A minibinder against a gamma-butyrobetaine hydroxylase-like domain

The starting design is an 85-residue minibinder that sits with a helix and a strand against its target, a gamma-butyrobetaine hydroxylase-like N-terminal domain-containing protein from Pseudomonadota. All structures and binding effects here are computed, and none has been tested by experiment.

Target sequence: MTKTGIPIPTAIKLHQKSQQLEVTFPGNSYLLPYEYLRVFSPSAEVRGHGNQEMTLIGGKKNVQITDIEAVGRYAIKLTFDDGHDSGLYTWQTLYELGRDYQTNWHQYLKRLEAAGLARSNDTSVKTFHPKHRD

Starting binder sequence: QNQAYFQYKNYSFFFDNGILYMWDKKTNKRYRFRIYYDDDGDFQLSFDSPDDEGALQMFIKLFSLFMKNKEFREFLKKQLKKQKQ

Predicted complex (target, then binder):
């Protein structure tokens, strides 16, 4: 028995080569990149409290999922190779992330650009100091 | 038809005609999952039983087993090759 009004997946697929989790709900199927799941993690570290502004995280372009665990009847916990394991992804959360992917992703990329952050770990940035005074 | 089994903790698995059968010996419940290669050549493990609450939880355990256990991955690959031939 599911919670009233919460969609339940009818299929889940692991796309190892493309690093995406595919979740199919009645009427919709979503591809959720591991990077997207990581930077939009429903965790206190990412979501924050009280001010609604999500923490802006870059450098996760190549992040991997190292474990997936069921939590109760309605969520999974994803463990990423950067050590992040505090996000609990309910079926509703996965549905919303899939539904809103295009909007969320475009706004995330704009936030990254505005903050001078990149999706990849950019070791070439260390070859100059971005803050020069005087 | 020669059927190979894979044993892991309380679980026994066998594969037949595109379907992975999983027997949970502790609860005596049995589950079925579809496995195949997708169009990109990636190995896929999918949940096809939408109305069984326990099956979804067991499918997530299969995700974990597949991601962590090389012998399980090798078993599945071998079974899929046999079915295609």
């Amino acid at each position: 028995m599911t919670k009233t009004g919460i969609p339940i997946p009818t299929a889940i697929k692991l796309h190892q080569k493309s690093q995406q989790l595919e979740v199919t709900f009645p009427g919709n199927s979503y591809l959720l990149p591991y990077e997207y799941l990581r930077v939009f993690s429903p965790s206190a570290e990412v979501r924050g409290h009280g001010n609604q502004e999500m923490t802006l995280i870059g450098g996760k372009k190549n992040v991997q999922i190292t474990d997936i665990e069921a939590v109760g009847r309605y969520a999974i916990k994803l463990t990423f190779d950067d050590g992040h394991d505090s996000g609990l992804y309910t079926w509703q959360t996965l549905y919303e992330l899939g539904r809103d992917y295009q909007t969320n992703w475009h706004q995330y990329l704009k936030r990254l650009e505005a903050a001078g952050l990149a999706r990849s770990n950019d070791t070439s940035v260390k070859t100059f100091h971005p803050k020069h005074r005087d | 038809q020669n059927q190979a089994y894979f044993q892991y903790k309380n679980y026994s698995f066998f594969f037949d005609n595109g379907i992975l059968y999983m027997w949970d010996k502790k609860t005596n419940k049995r589950y079925r999952f579809r496995i195949y290669y997708d169009d990109d050549g990636d190995f896929q493990l999918s949940f096809d039983s939408p109305d069984d609450e326990g099956a979804l939880q067991m499918f997530i355990k299969l995700f974990s087993l597949f991601m962590k256990n090389k012998e399980f991955r090798e078993f599945l690959k071998k079974q899929l090759k046999k079915q295609k031939q």

The binder's helix lays F59, I60, F63 and M67 across a largely nonpolar patch that includes target I12, L14, I68 and I76, while its S64 and K68 meet target D67. Alongside, binder Y36, D40, D42 and Q44 form hydrogen bonds with the target stretch from K13 to K17. Each mutant carries a swap in the binder and is compared with the reference, the best design so far.

1. M67L is predicted to bind better. On the binder's helix, methionine lies against target I65, T66 and I68; leucine trades I65 for D67, and binder S64 now also touches target I68. Leucine is still hydrophobic but shorter and less flexible, which may help it settle here. This mutant becomes the reference.

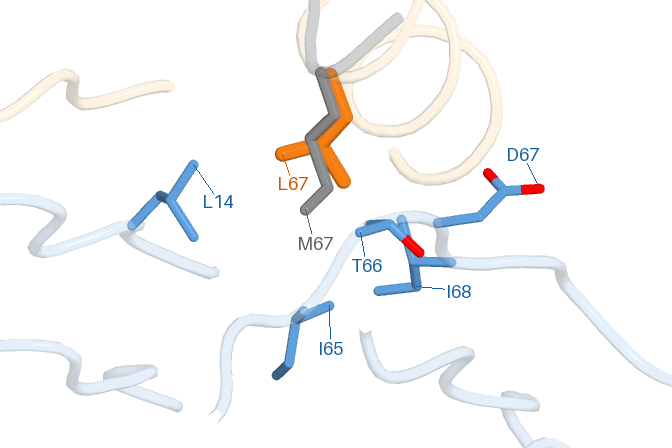
M67L beside target L14, I65, T66, D67 and I68, with the old side chain gray, the new one orange and the target's residues blue. The close-ups each come from a single predicted structure, whose polar contacts are dashed; a bond that most other predictions lack is treated as absent in the text.

2. L67F is predicted to destabilize the complex. The ring keeps leucine's partners and reaches target L14, and binder K68 gains a salt bridge to target E69, but binder S64 slips off target I68. The added bulk may fit poorly despite the extra reach. Leucine stays.

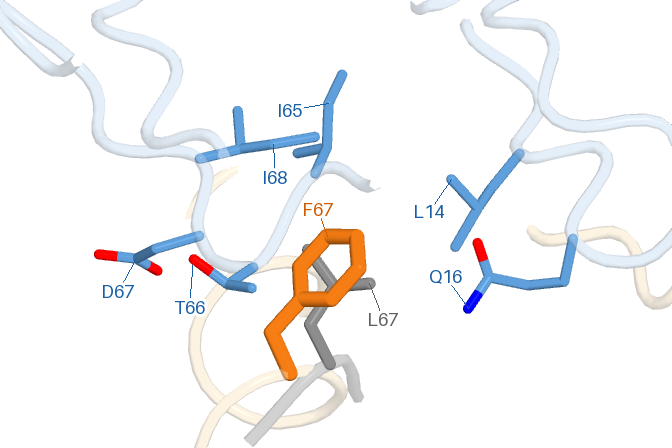
L67F with target L14, Q16 and I65 through I68.

3. P50K leaves predicted affinity about the same. Proline, in a binder loop, rests on target T10, whereas lysine finds no lasting partner. That contact appears dispensable, and the reference is unchanged.

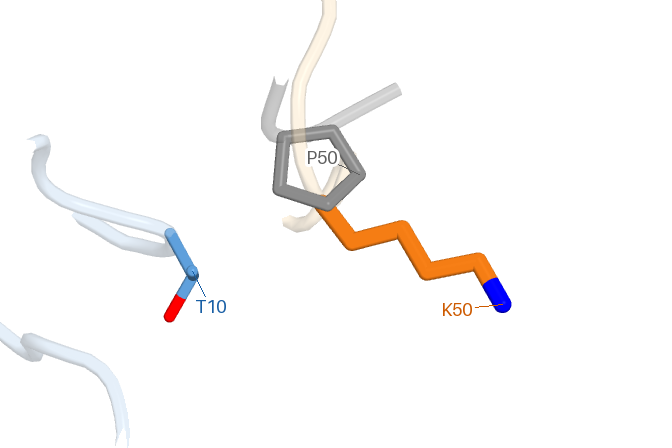
P50K near target T10.

4. With S64D, predicted affinity falls. This helix serine donates a hydrogen bond to target D67 and touches I68. Aspartate keeps neither interaction and places a negative charge beside that of target D67, so repulsion is the likely cause. Binder L67 also loses its contact with target T66 and D67. The swap is discarded.

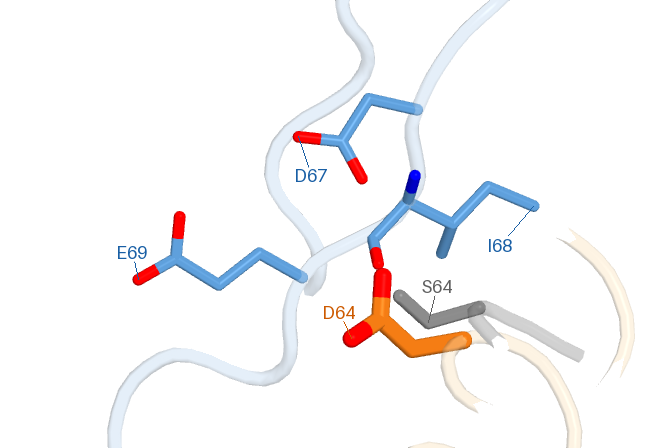
S64D with target D67, I68 and E69.

5. E53Q is predicted to bind about as well as the reference. The binder's loop glutamate forms a salt bridge with target R73, and glutamine instead hydrogen-bonds to that residue's backbone. The new bond may compensate, or the charge pair may be worth little. Glutamate is retained.

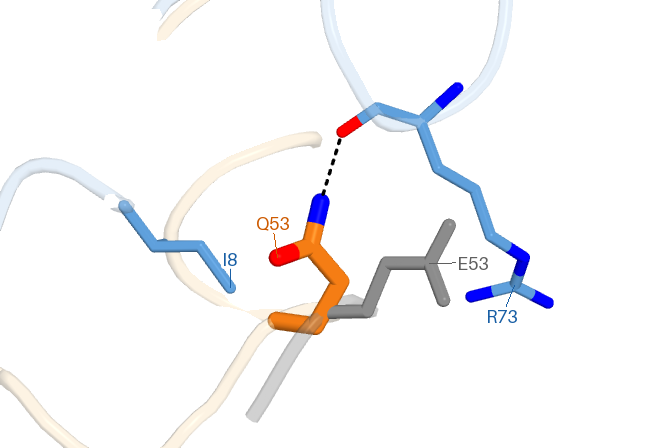
E53Q with target I8 and R73.

6. S64R makes no appreciable difference to predicted affinity. In place of serine's hydrogen bond, arginine stretches along target D67, I68 and E69 and forms salt bridges with both acids. The costs of ordering a long side chain and stripping water from the charges may cancel the gain. This position tolerates a positive charge better than a negative one, but serine stays.

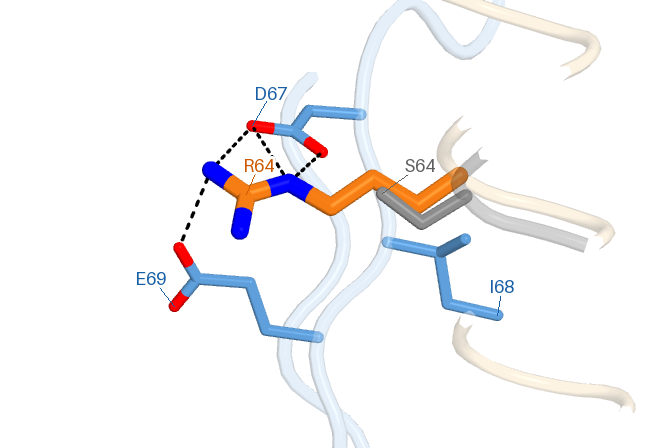
S64R with target D67, I68 and E69.

7. D40E is predicted to be neutral. This binder loop residue hydrogen-bonds to target K17 through its own backbone both before and after the swap, which probably explains why a longer side chain matters little. Binder S64 loses contact with target I68 at no evident cost. The reference stands.

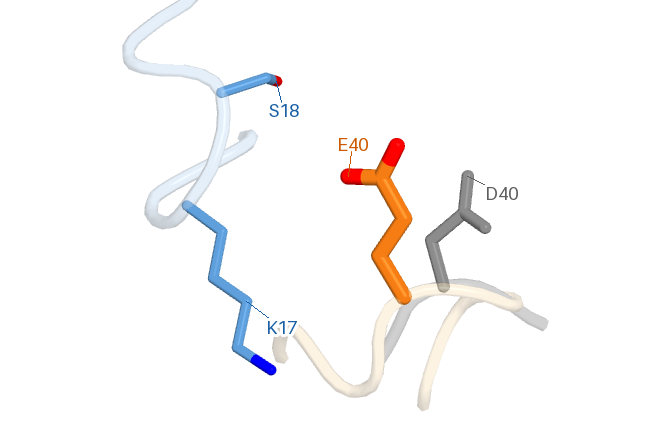
D40E with target K17 and S18.

8. For D38Q, predicted affinity holds steady. Aspartate, on a binder strand, only grazes target H15, and glutamine makes no persistent contact. With so little interaction at stake, removing the charge seems unimportant. The swap is not kept.

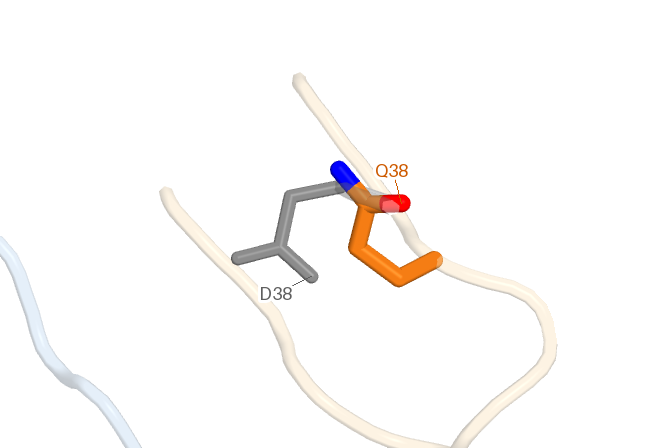
D38Q, with the old binder superimposed on the new pose and no target residue near enough to draw.

9. L67Q is predicted to bind worse. Where leucine sits against target T66, D67 and I68, the polar glutamine merely brushes T66 and D67. Binder I60 also loses target I68 and E69, and binder S64 loses its hydrogen bond to target D67. Taken with the methionine and phenylalanine results, this suggests that a compact hydrophobic side chain seats the helix best. Leucine remains.

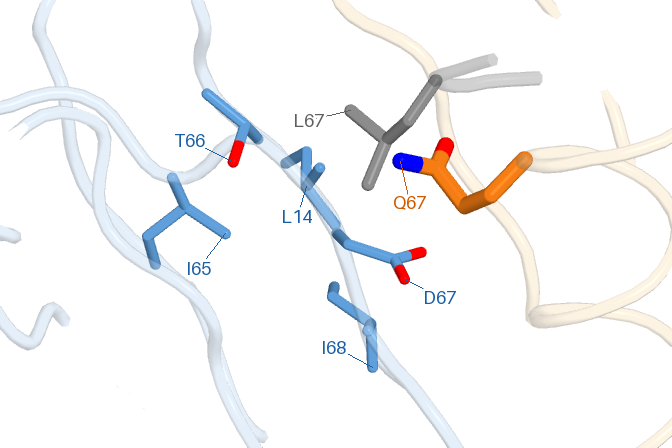
L67Q with target L14 and I65 through I68.

10. With F59L, predicted affinity rises sharply. Phenylalanine on the binder's helix presses against target I12, yet the smaller leucine scarcely reaches it, so direct contact does not explain the gain. Elsewhere, binder D40 now lies against target K17, and binder D42 gains contact with target Q16 and a salt bridge to K17. Binder F47 and P50 draw away from target T10, and binder F63 from target I68. Removing the ring may let the whole binder settle into a better position. This mutant, carrying M67L + F59L, becomes the reference.

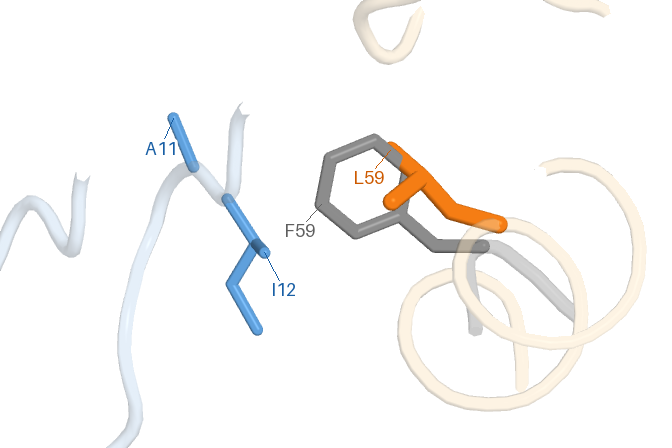
F59L with target A11 and I12.

11. L45Q is predicted to destabilize the complex severely. Leucine, on a binder strand, hardly touches target I12, and glutamine is just as marginal against I12 and K13. However, the newly gained contacts of binder D40 and D42 with target Q16 and K17 disappear. Leucine may support the packing between the binder's strand and helix, a role for which a polar amide is poorly suited. The swap is rejected.

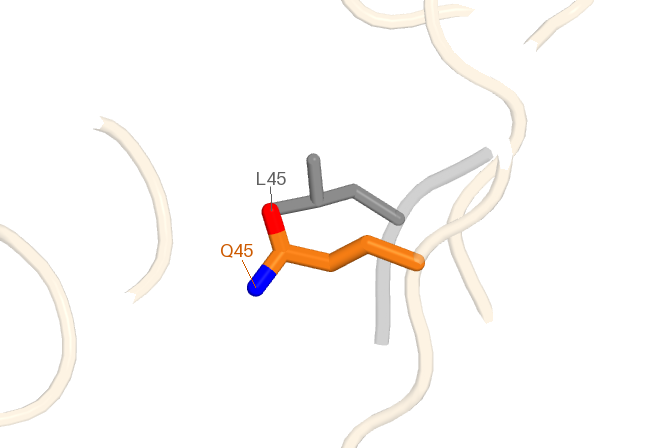
L45Q, with no target residue near enough to draw.

12. F47L has little effect on predicted affinity. Both side chains only skim target T10 from the binder's strand, so the ring appears unnecessary. The salt bridge between binder D42 and target K17 is lost without a clear penalty, suggesting that it alone does not account for the benefit of F59L. Phenylalanine stays.

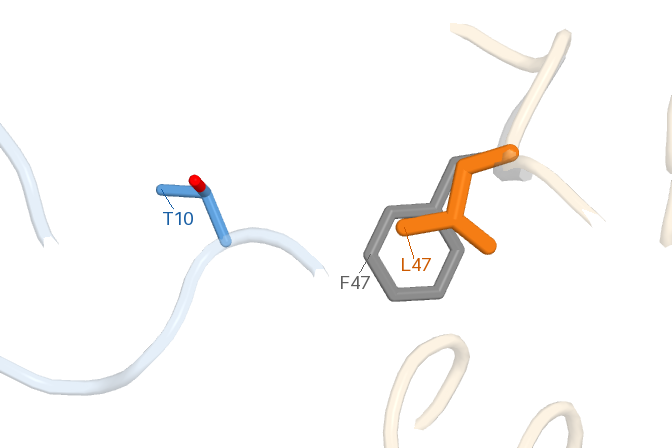
F47L near target T10.

13. F63L is predicted to bind much as the reference does. The ring on the binder's helix covers target K13 and L14, while leucine covers I12 and L14. Binder Q57 also gains a hydrogen bond to target R73. One nonpolar side chain seems able to stand in for the other, and the reference is kept.

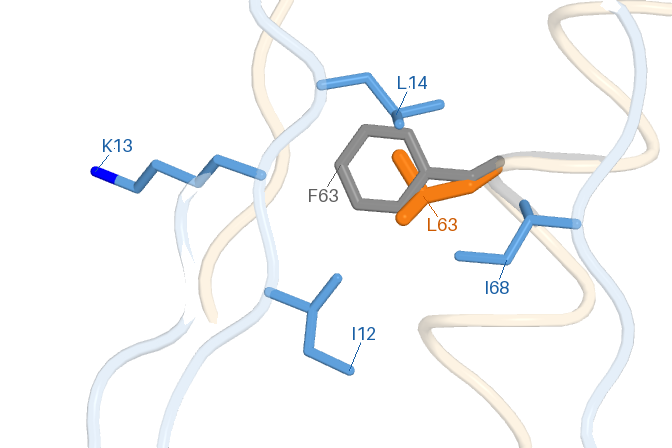
F63L with target I12, K13, L14 and I68.

14. Q44Y is predicted to bind far worse. In the reference, this strand glutamine lies against target K13 and hydrogen-bonds to the backbone of L14. Tyrosine contacts target K13 and H15 but lacks that bond. Binder Y36 also loses its hydrogen bond to target K13, and binder D42 loses its contact with target Q16 and its salt bridge to K17. The rigid ring probably disrupts a polar network that the slender amide fits. Glutamine is retained.

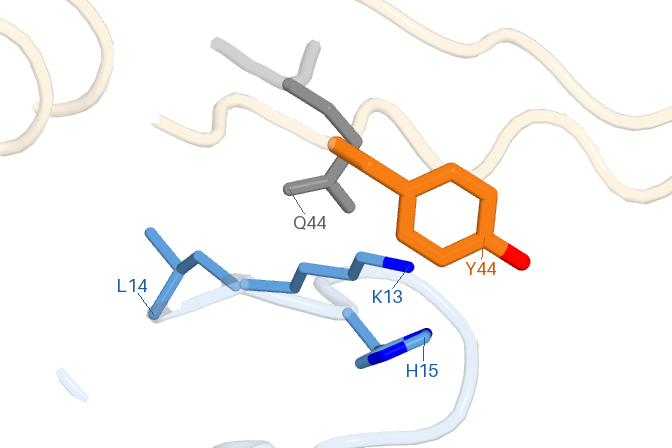
Q44Y with target K13, L14 and H15.

15. F43V leaves the predicted stability of the complex essentially unchanged. Phenylalanine, on a binder strand, is only just in reach of target L14, and valine makes no regular contact. Binder D38 gains a hydrogen bond to target H15, while binder D40 and D42 loosen their hold on target K17. The position seems peripheral to binding, and the swap is set aside.

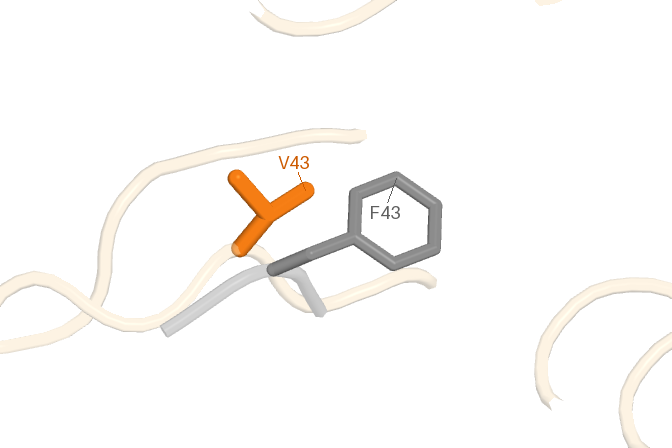
F43V, with no target residue close enough to show.

16. With K68N, predicted affinity neither rises nor falls appreciably. The helix lysine forms a salt bridge with target D67; asparagine replaces it with hydrogen bonds to D67 and the backbone of target T66. A neutral donor apparently serves as well as a charge. The reference is unchanged.

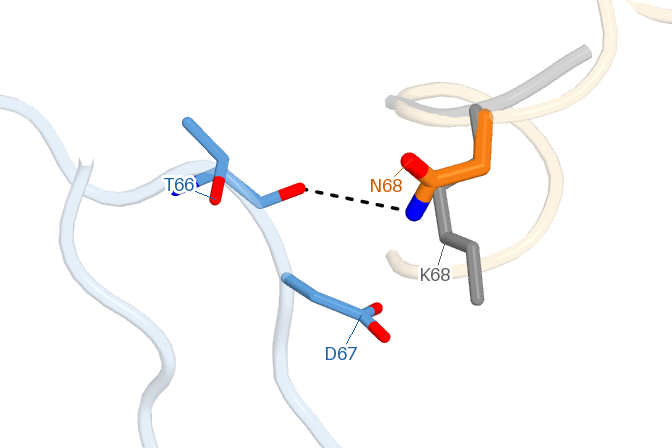
K68N with target T66 and D67.

17. K68R is predicted to bind on a par with the reference. Arginine reproduces both lysine's packing against target D67 and its salt bridge, as expected of another long, positive side chain. Some contacts of binder D40 and D42 with target K17 again lapse without evident harm. Lysine stays.

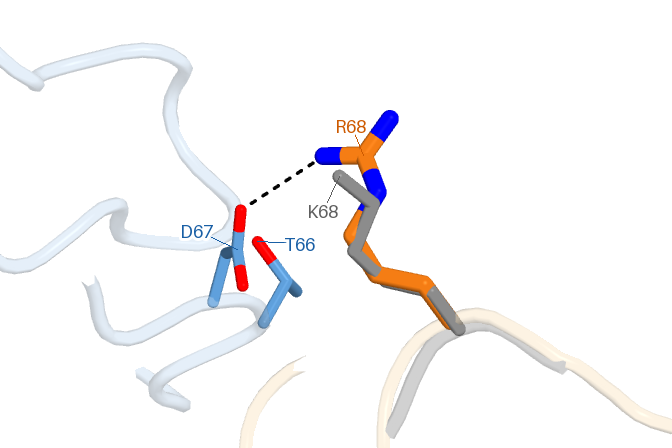
K68R with target T66 and D67.

18. F63H produces no clear shift in predicted affinity. Histidine gives up phenylalanine's contact with target K13, but stays against L14 and adds a hydrogen bond to the backbone of target I12. That bond may offset the cost of a more polar ring. The swap is not carried forward.

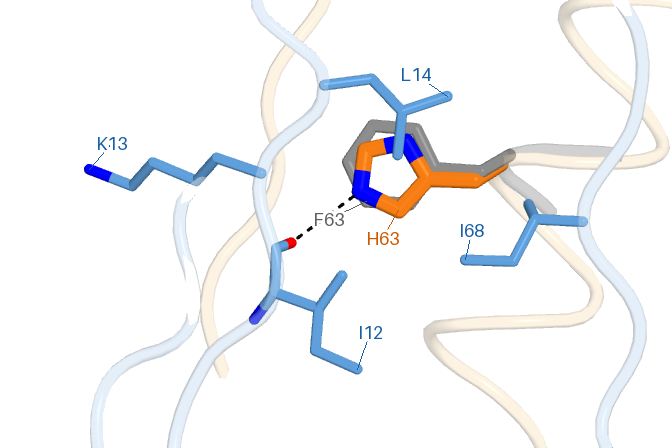
F63H with target I12, K13, L14 and I68.

The best design overall is M67L + F59L. It is predicted to bind far better than the start, and its interface is modeled with confidence.

Final binder sequence: QNQAYFQYKNYSFFFDNGILYMWDKKTNKRYRFRIYYDDDGDFQLSFDSPDDEGALQMLIKLFSLFLKNKEFREFLKKQLKKQKQ

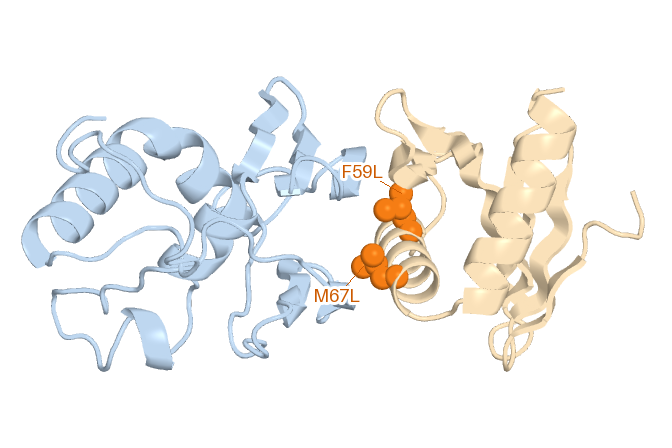
The final complex, with the target pale blue, the binder pale orange and the side chains that differ from the start shown as orange spheres.

Against this target, the predictions favor a helix with hydrophobic side chains of moderate size. Binder L56 covers target P9, I12 and W91, and binder I60 covers target I12, I68, E69, A70 and I76, although neither position was varied. Leucine is preferred to phenylalanine at binder position 59, and to methionine, phenylalanine or glutamine at 67. Binder position 63 accepts phenylalanine, leucine or histidine, each of which stays against target L14.

Around this patch, the predictions favor polar partners. Target D67 is suited by hydrogen-bond donors, whether neutral or positive: serine or arginine at binder position 64, and lysine, arginine or asparagine at 68. The target stretch from K13 to K17 is held by binder Y36, D42 and Q44, with L45 probably providing support from within. The things to avoid are a negative charge at binder position 64, a bulky ring at 44, 59 or 67, and a polar replacement for leucine at 45 or 67. Extra salt bridges alone bring no reliable predicted gain.